# Nanobody swaps against a deazaflavin-dependent oxidoreductase

The target is a nitroreductase family deazaflavin-dependent oxidoreductase from a Chloroflexota bacterium.

Target sequence: MTPPRPVLRVLWSLHRVLRRATGGHIGTRRAHGDRLGTLFLHTVGRKSGQPRANGLFYLVDGSDLVVVASNAGAETEPAWWLNLRDRPEAEVEIGGERQPVRARAANAGEAARLWPRLDAGNPEFIAYRAKARRPITVVILERRRPLPVDI

Starting nanobody, numbered sequentially: QVQLQESGGGLVQAGGSLRLSCAASGRIFSDSVFGWFRQAPGKEREFVAAIRWSGGRTKYVDSVKGRFTISRDNSKNTVYLEMNSLKPEDTAVYYCGANLYETDYFQYEEFYMYWGQGTQVTVSS

Predicted structure:
Amino acid sequence: MTPPRPVLRVLWSLHRVLRRATGGHIGTRRAHGDRLGTLFLHTVGRKSGQPRANGLFYLVDGSDLVVVASNAGAETEPAWWLNLRDRPEAEVEIGGERQPVRARAANAGEAARLWPRLDAGNPEFIAYRAKARRPITVVILERRRPLPVDI
Amino acid sequence: QVQLQESGGGLVQAGGSLRLSCAASGRIFSDSVFGWFRQAPGKEREFVAAIRWSGGRTKYVDSVKGRFTISRDNSKNTVYLEMNSLKPEDTAVYYCGANLYETDYFQYEEFYMYWGQGTQVTVSS
Repeated sequence: MTPPRPVLRVLWSLHRVLRRATGGHIGTRRAHGDRLGTLFLHTVGRKSGQPRANGLFYLVDGSDLVVVASNAGAETEPAWWLNLRDRPEAEVEIGGERQPVRARAANAGEAARLWPRLDAGNPEFIAYRAKARRPITVVILERRRPLPVDI
Repeated sequence: QVQLQESGGGLVQAGGSLRLSCAASGRIFSDSVFGWFRQAPGKEREFVAAIRWSGGRTKYVDSVKGRFTISRDNSKNTVYLEMNSLKPEDTAVYYCGANLYETDYFQYEEFYMYWGQGTQVTVSS
């Protein structure tokens, strides 16, 4: 018997609380300098409309978060990046706390500056770019503060 | 609230075989990834194999390809590691890990949120 959807949402909420309480180091390392952290990126599936979540490495660049649409060097782009191109408003989860972001591709100057830092943090990115038969996109996640709605 | 319990470890002669089991209790999602990692004394925990719950896609570290097989049984909520042609270098504590979300980085232990207690595998020469 499948539980009703409200029960499933409560169970999901409790799961997030327990995960947060039981270990910050499990899949939730914070970035420091060129050392990569980990985050969960929450997007909406562009075809299904369903929520999706992906674990990714990230860097901090000023107030921005930087992730890589590498798909481990595969020839196809990762679904999460395609979701973001369709709907760039998303959320990231770091240390169990969600915050809104807006995604965009890095421009050429940003990518040139960021790739050495990304490669220092994970040298496998060099191999992924060599394996992929497409440019691998550096994605900027701009942190957003919700604006008050005018009444 | 996923709990993982490994079993099936033991002592075996080189060239022998073992089957490890990882029984999962709690909520499993179709996007969940399960992985086997191992840690020899004085060494860092290293990736062995991973499987996506839905679709059964697998990944292996090169040193075990052709010798080890990861699989899962949905009806038992269990992940298996079939280990054949065992070598003394395979001696380690084997850990089962789970990530409830999808990731491209399933070879990295940082993306696993839940872990079992480990099971010892000892391969004698």

No binder here was made or tested; all structures and binding effects are computed predictions.

## Candidate 1

Would Glu102Ser + Asp104Glu + Met113Gln, all in the binder's CDR3 loop, strengthen its grip?

Result: Yes, predicted binding strengthens. The longer Glu104 packs against target Asn71, which Asp104 only grazed, and Gln113 keeps methionine's contacts. Ser102 retains the backbone hydrogen bond to target Gly55. These contacts only partly explain the gain, since the salt bridge to target Arg52 disappears, as does binder Tyr108's bond to target Glu124. This becomes the template, the best design so far, on which later swaps are made.

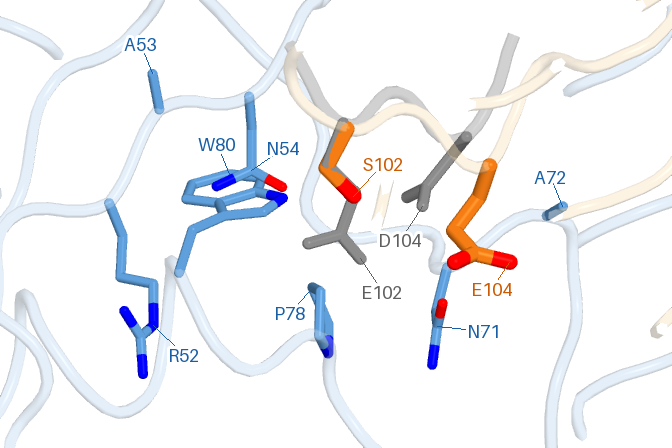
Asp104Glu + Glu102Ser near target Arg52 and Asn71, with old side chains gray, new ones orange and target residues blue. Each close-up shows one of several predicted models, with close polar atoms joined by dashes; the text counts only contacts that most of the models share.

## Candidate 2

Does Ser102Thr + Tyr105Leu + Tyr108Phe tend to improve or spoil binding?

Result: It is predicted to spoil it badly, leaving no reliable pose. The tyrosine hydroxyls had bonded to target Ser70 and Asn122, which leucine and phenylalanine side chains cannot do. The template stays.

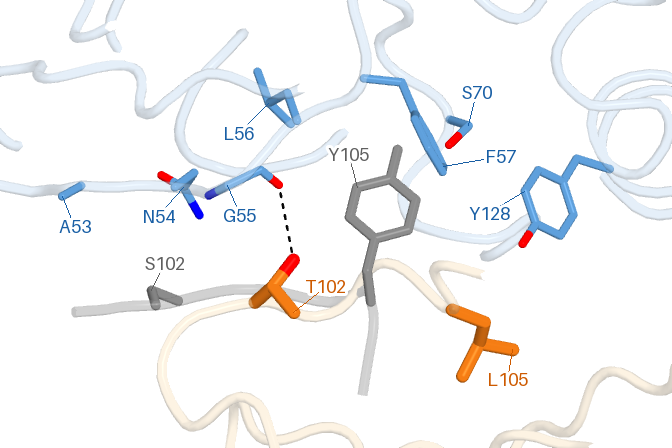
Tyr105Leu + Ser102Thr near target Gly55, Phe57 and Ser70.

## Candidate 3

Does Glu109Asp + Tyr112Pro make a better binder?

Result: No, a far worse one in the model, with no dependable placement. Neither original residue made firm target contact, so contacts offer no explanation; proline might distort CDR3. Neither swap is kept.

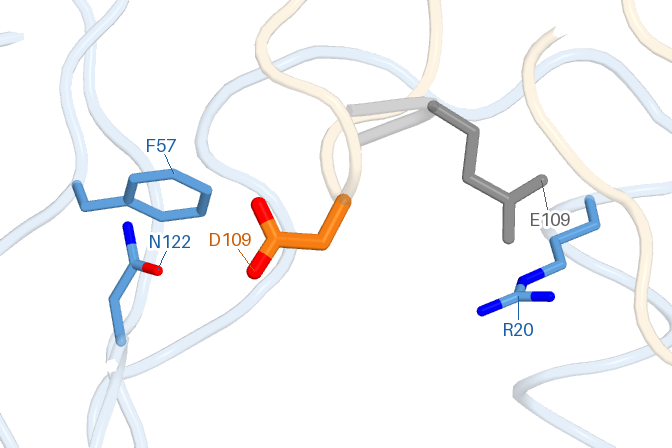
Glu109Asp, overlaid on the template's pose, near target Arg20 and Phe57.

## Candidate 4

Would you expect Asn99Ser + Tyr105Arg + Tyr114Lys to destabilise the complex?

Result: Yes, severe destabilisation is predicted, and the pose becomes uncertain. Binder positions 99 and 114 only brushed the target, whereas Tyr105 lay against target Leu56 and Phe57. Charged arginine plausibly suits that hydrophobic patch poorly. The template stands.

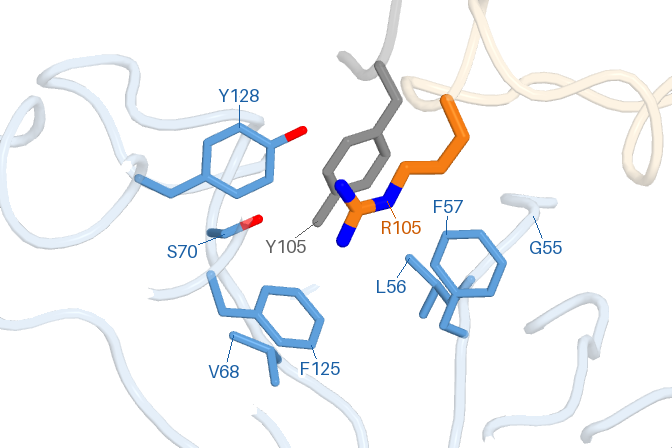
Tyr105Arg near target Leu56, Phe57 and Phe125.

## Candidate 5

How does Tyr101Ser + Tyr108Phe alter the interaction?

Result: The modelled interaction is diminished. Ser101 still touches target Phe40 and Ala53, but offers less surface. Phe108 stays against target Phe57 without the hydroxyl that bonded to Asn122, and the pose shifts. Either swap could be responsible, and both are dropped.

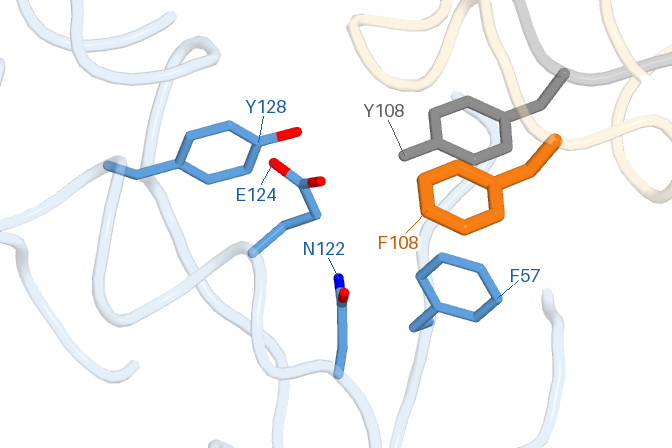
Tyr108Phe near target Phe57, Asn122 and Glu124.

## Candidate 6

Would the Arg52Tyr + Tyr108His variant outcompete the template?

Result: Yes, it is predicted to. His108 keeps a ring against target Phe57 and hydrogen-bonds to Glu124, on a target helix, in place of Asn122. Binder position 52, in CDR2, makes no lasting contact either way, so histidine is the likelier contributor. Both swaps enter the template.

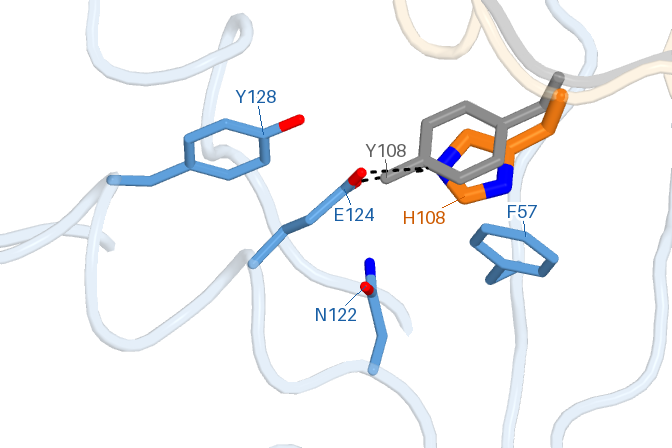
Tyr108His near target Phe57, Asn122 and Glu124.

## Candidate 7

Would Tyr101Arg + Tyr112Asp + Tyr114Phe tighten the binder's hold?

Result: No, the predicted hold weakens sharply, with no trustworthy pose. Of these residues, only Tyr101 steadily touched the target, at Phe40 and Ala53. A charge on that nonpolar surface may be costly. The template is unchanged.

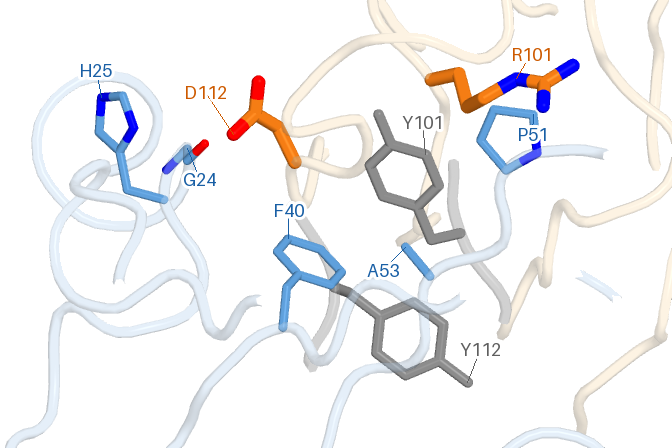
Tyr101Arg + Tyr112Asp, overlaid on the template's pose, near target His25, Phe40 and Ala53.

## Candidate 8

Is Phe29Asn + Phe111Met likely to improve or spoil binding?

Result: It improves computed binding. Flexible, hydrophobic Met111 keeps the ring's contacts with target Thr38, Gly55, Leu56 and Phe57 and adds Ile26. Binder Tyr105 gains a hydrogen bond to target Ser70, while binder Ser102 loses a backbone bond to target Ala53. Position 29, in CDR1, has no steady contact before or after. Both swaps carry forward.

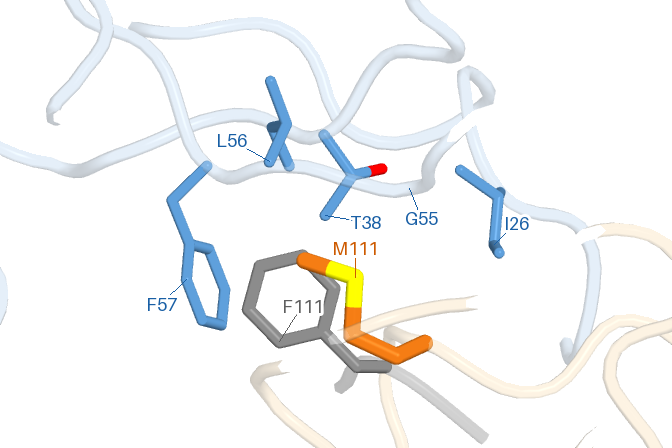
Phe111Met near target Ile26, Thr38 and Phe57.

## Candidate 9

Does Thr103Ser + Glu104Tyr make this a better binder?

Result: No, it is predicted to be much worse. Ser103 preserves threonine's contacts with target Gly55. Glu104 had hydrogen-bonded to target Ser70, Trp80 and the Asn71 backbone, whereas bulky Tyr104 engages only Asn71. Losing that carboxylate network probably explains the drop. The template remains.

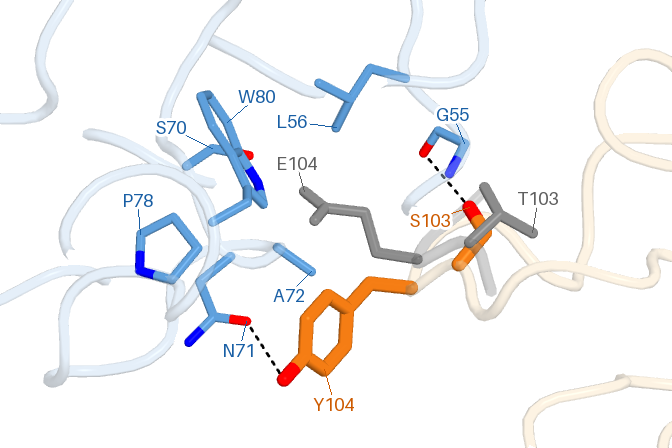
Glu104Tyr + Thr103Ser near target Gly55, Ser70, Asn71 and Trp80.

## Candidate 10

Would you expect Tyr105Arg + Glu109Asp to destabilise the complex?

Result: Yes, greatly, according to the model, which finds no convincing pose. Arginine again replaces the ring lying on target Leu56, Phe57 and Phe125. Shorter Asp109 might also miss the salt bridge Glu109 makes with target Arg19 in this template. Both are discarded.

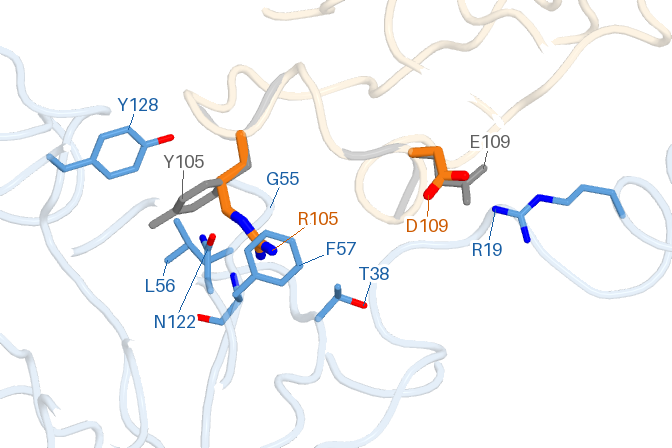
Tyr105Arg + Glu109Asp, overlaid on the template's pose, near target Arg19, Leu56 and Phe57.

## Candidate 11

State how Tyr101Val + Ser102Arg alters the interaction.

Result: The predicted interaction is diminished. Smaller Val101 keeps target Phe40 and Ala53 but trades His42 for Asn54. Arg102 retains the backbone bond to target Gly55, while binder Glu104 loses its bond to target Trp80. The template stays.

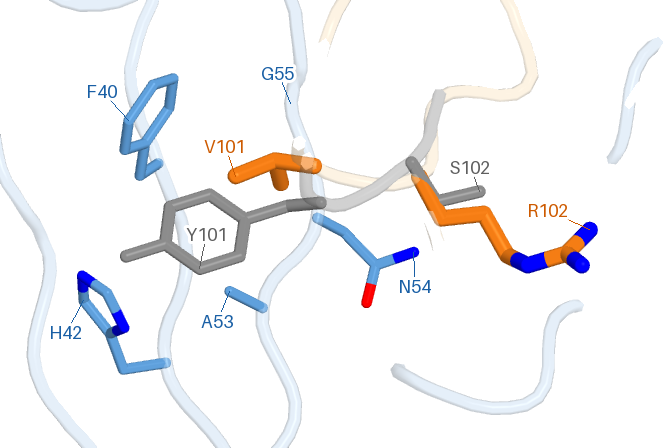
Tyr101Val + Ser102Arg near target Phe40, His42 and Gly55.

## Candidate 12

Would the Asn99Ser + Ser102Glu + Tyr114Ser variant outcompete the template?

Result: Yes, it is expected to win. Glu102 returns with the backbone bond to target Gly55 but without its original salt bridge, and Ser114, like the tyrosine, makes no steady contact. Target Ile26 loses touch with binder positions 99 and 111. The benefit may be indirect, as binder Leu100 now packs against target Phe40, and binder Gln113 against target Gly27. This becomes the template.

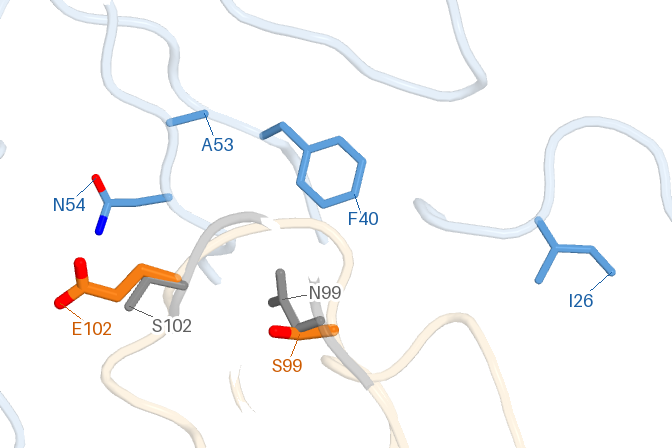
Ser102Glu + Asn99Ser near target Ile26, Phe40 and Ala53.

## Candidate 13

Would Tyr105Trp + Gln113Met strengthen the grip?

Result: No, the modelled grip is far weaker. Trp105 reaches target Tyr128 but gives up Leu56 and the hydrogen bonds to Ser70 and the Val68 backbone. Met113 keeps target Phe40 but loses glutamine's bond to the Gly27 backbone. Hydrophobic bulk apparently cannot replace these polar links. Neither swap is kept.

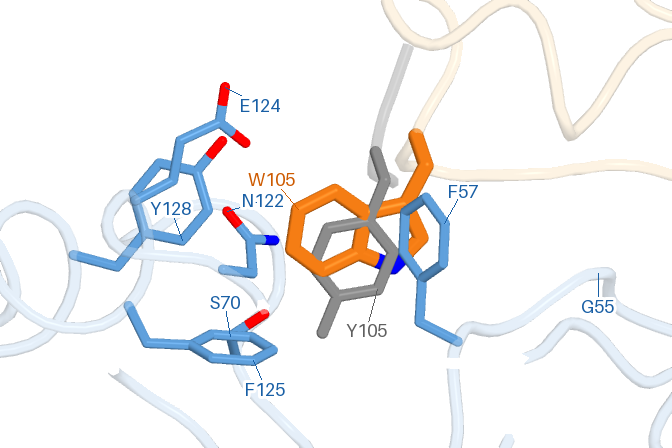
Tyr105Trp near target Phe57, Ser70 and Tyr128.

## Candidate 14

Does Tyr101Trp + Met111Leu tend to improve or spoil binding?

Result: It seems to do neither in the prediction. Trp101 still covers target Phe40 and Ala53, exchanging His42 for Asn54, and Leu111 matches methionine's contacts. Similar chemistry appears tolerated, although binder Gln107 loses its bond to target Tyr128. The template stands.

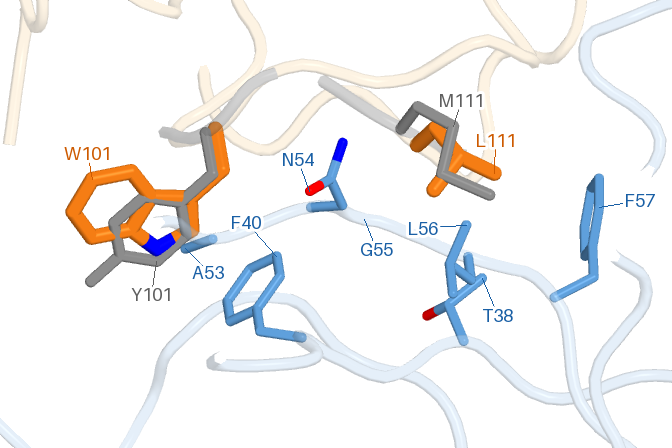
Tyr101Trp + Met111Leu near target Thr38, Phe40 and Phe57.

## Candidate 15

Does Leu100Ala + Gln107Asn + Ser114Tyr make a better binder?

Result: No, predicted binding is about the same. Ala100 only grazes target Phe40, and shorter Asn107 bonds to target Glu124 but no longer Tyr128. Tyr114 skims target Gly23 and Gly24, while binder Gln113 stops packing against target Gly27. The lost contacts may be secondary. The template is retained.

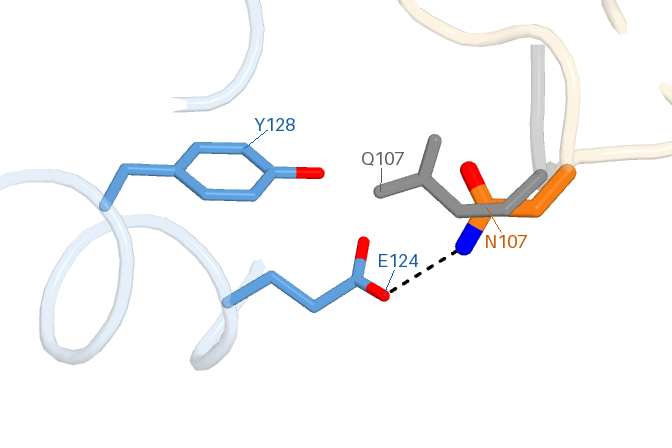
Gln107Asn near target Glu124 and Tyr128.

## Candidate 16

Would you expect Tyr101Ile + Thr103Met to destabilise the complex?

Result: Yes, the computed complex is strongly destabilised. Met103 lacks the hydroxyl that bonded to the target's Gly55 backbone, plausibly freeing CDR3 from that strand. Ile101 trades target His42 for Asn54, the pose moves, and binder Gln107 loses its bond to target Tyr128. Both swaps are dropped.

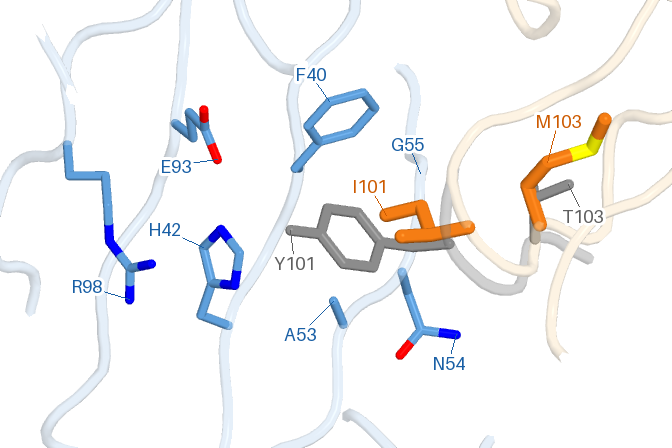
Tyr101Ile + Thr103Met near target Phe40, His42 and Gly55.

## Candidate 17

How does Leu100Glu + Glu104Lys + Tyr105Phe alter the interaction?

Result: It is greatly diminished in the model, with no credible pose. Glu100 puts charge where leucine met target Phe40, Lys104 reverses the charge beside target Ser70 and Trp80, and Phe105 lacks tyrosine's bonding hydroxyl. Any could contribute. The template stays.

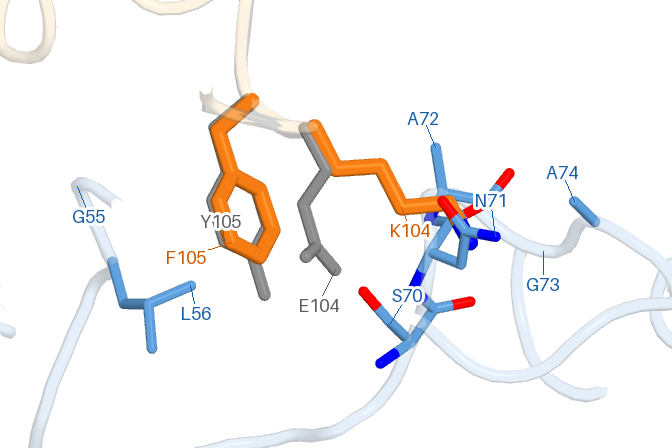
Tyr105Phe + Glu104Lys, overlaid on the template's pose, near target Leu56, Ser70 and Asn71.

## Candidate 18

Would the Tyr101Asp + Thr103Asn + Met111Gln variant outcompete the template?

Result: No, it is predicted to lose heavily, with no reliable placement. Asp101 and Gln111 bring polar groups to positions that packed against target Phe40 and Phe57, respectively. Asn103 may also miss threonine's bond to target Gly55. None is adopted.

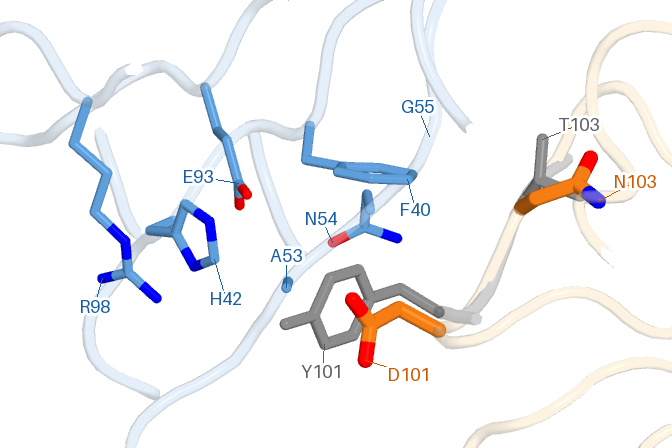
Tyr101Asp + Thr103Asn, overlaid on the template's pose, near target Phe40, Ala53 and Gly55.

## The best design

Candidate 12 is the best overall, with a confidently modelled interface and far better predicted binding than the start. It carries Phe29Asn + Arg52Tyr + Asn99Ser + Asp104Glu + Tyr108His + Phe111Met + Met113Gln + Tyr114Ser.

Final sequence: QVQLQESGGGLVQAGGSLRLSCAASGRINSDSVFGWFRQAPGKEREFVAAIYWSGGRTKYVDSVKGRFTISRDNSKNTVYLEMNSLKPEDTAVYYCGASLYETEYFQHEEMYQSWGQGTQVTVSS

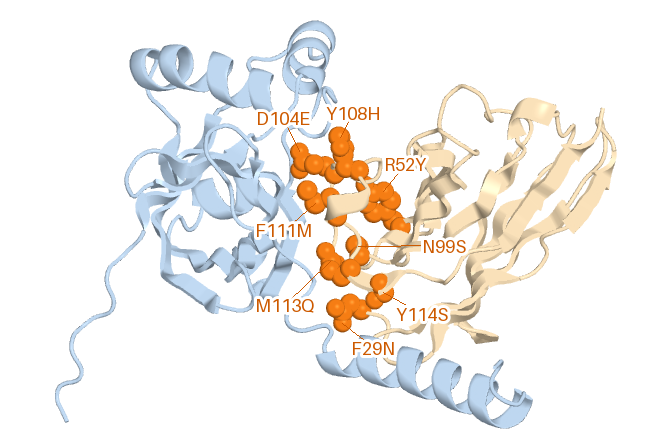
The final complex, with the target pale blue, the binder pale orange and side chains that differ from the start as orange spheres.

## What this target wants

CDR3 carries the interface. Because swaps always came in groups, preferences at individual positions are inferences.

Along the target's strands, the predictions favor a large aromatic at binder position 101 against target Phe40, and a hydrophobic methionine or leucine at 111 against target Leu56 and Phe57. Binder position 102 bonds to target Gly55 through its backbone and accepts serine or glutamate, while 103 appears to need a small hydroxyl-bearing side chain.

Around target Ser70, they favor binder Glu104 for its hydrogen bonds and Tyr105 for combining a ring with a hydroxyl. At the edges, binder Gln107 and His108 bond to target Glu124, Glu110 pairs with target Arg29, and Gln113 bonds to the target's Gly27 backbone.

The predictions argue against small or charged residues at 101, bulk or positive charge at 104, losing the hydroxyl at 103, and replacing Tyr105, which no candidate did without a large drop in predicted binding.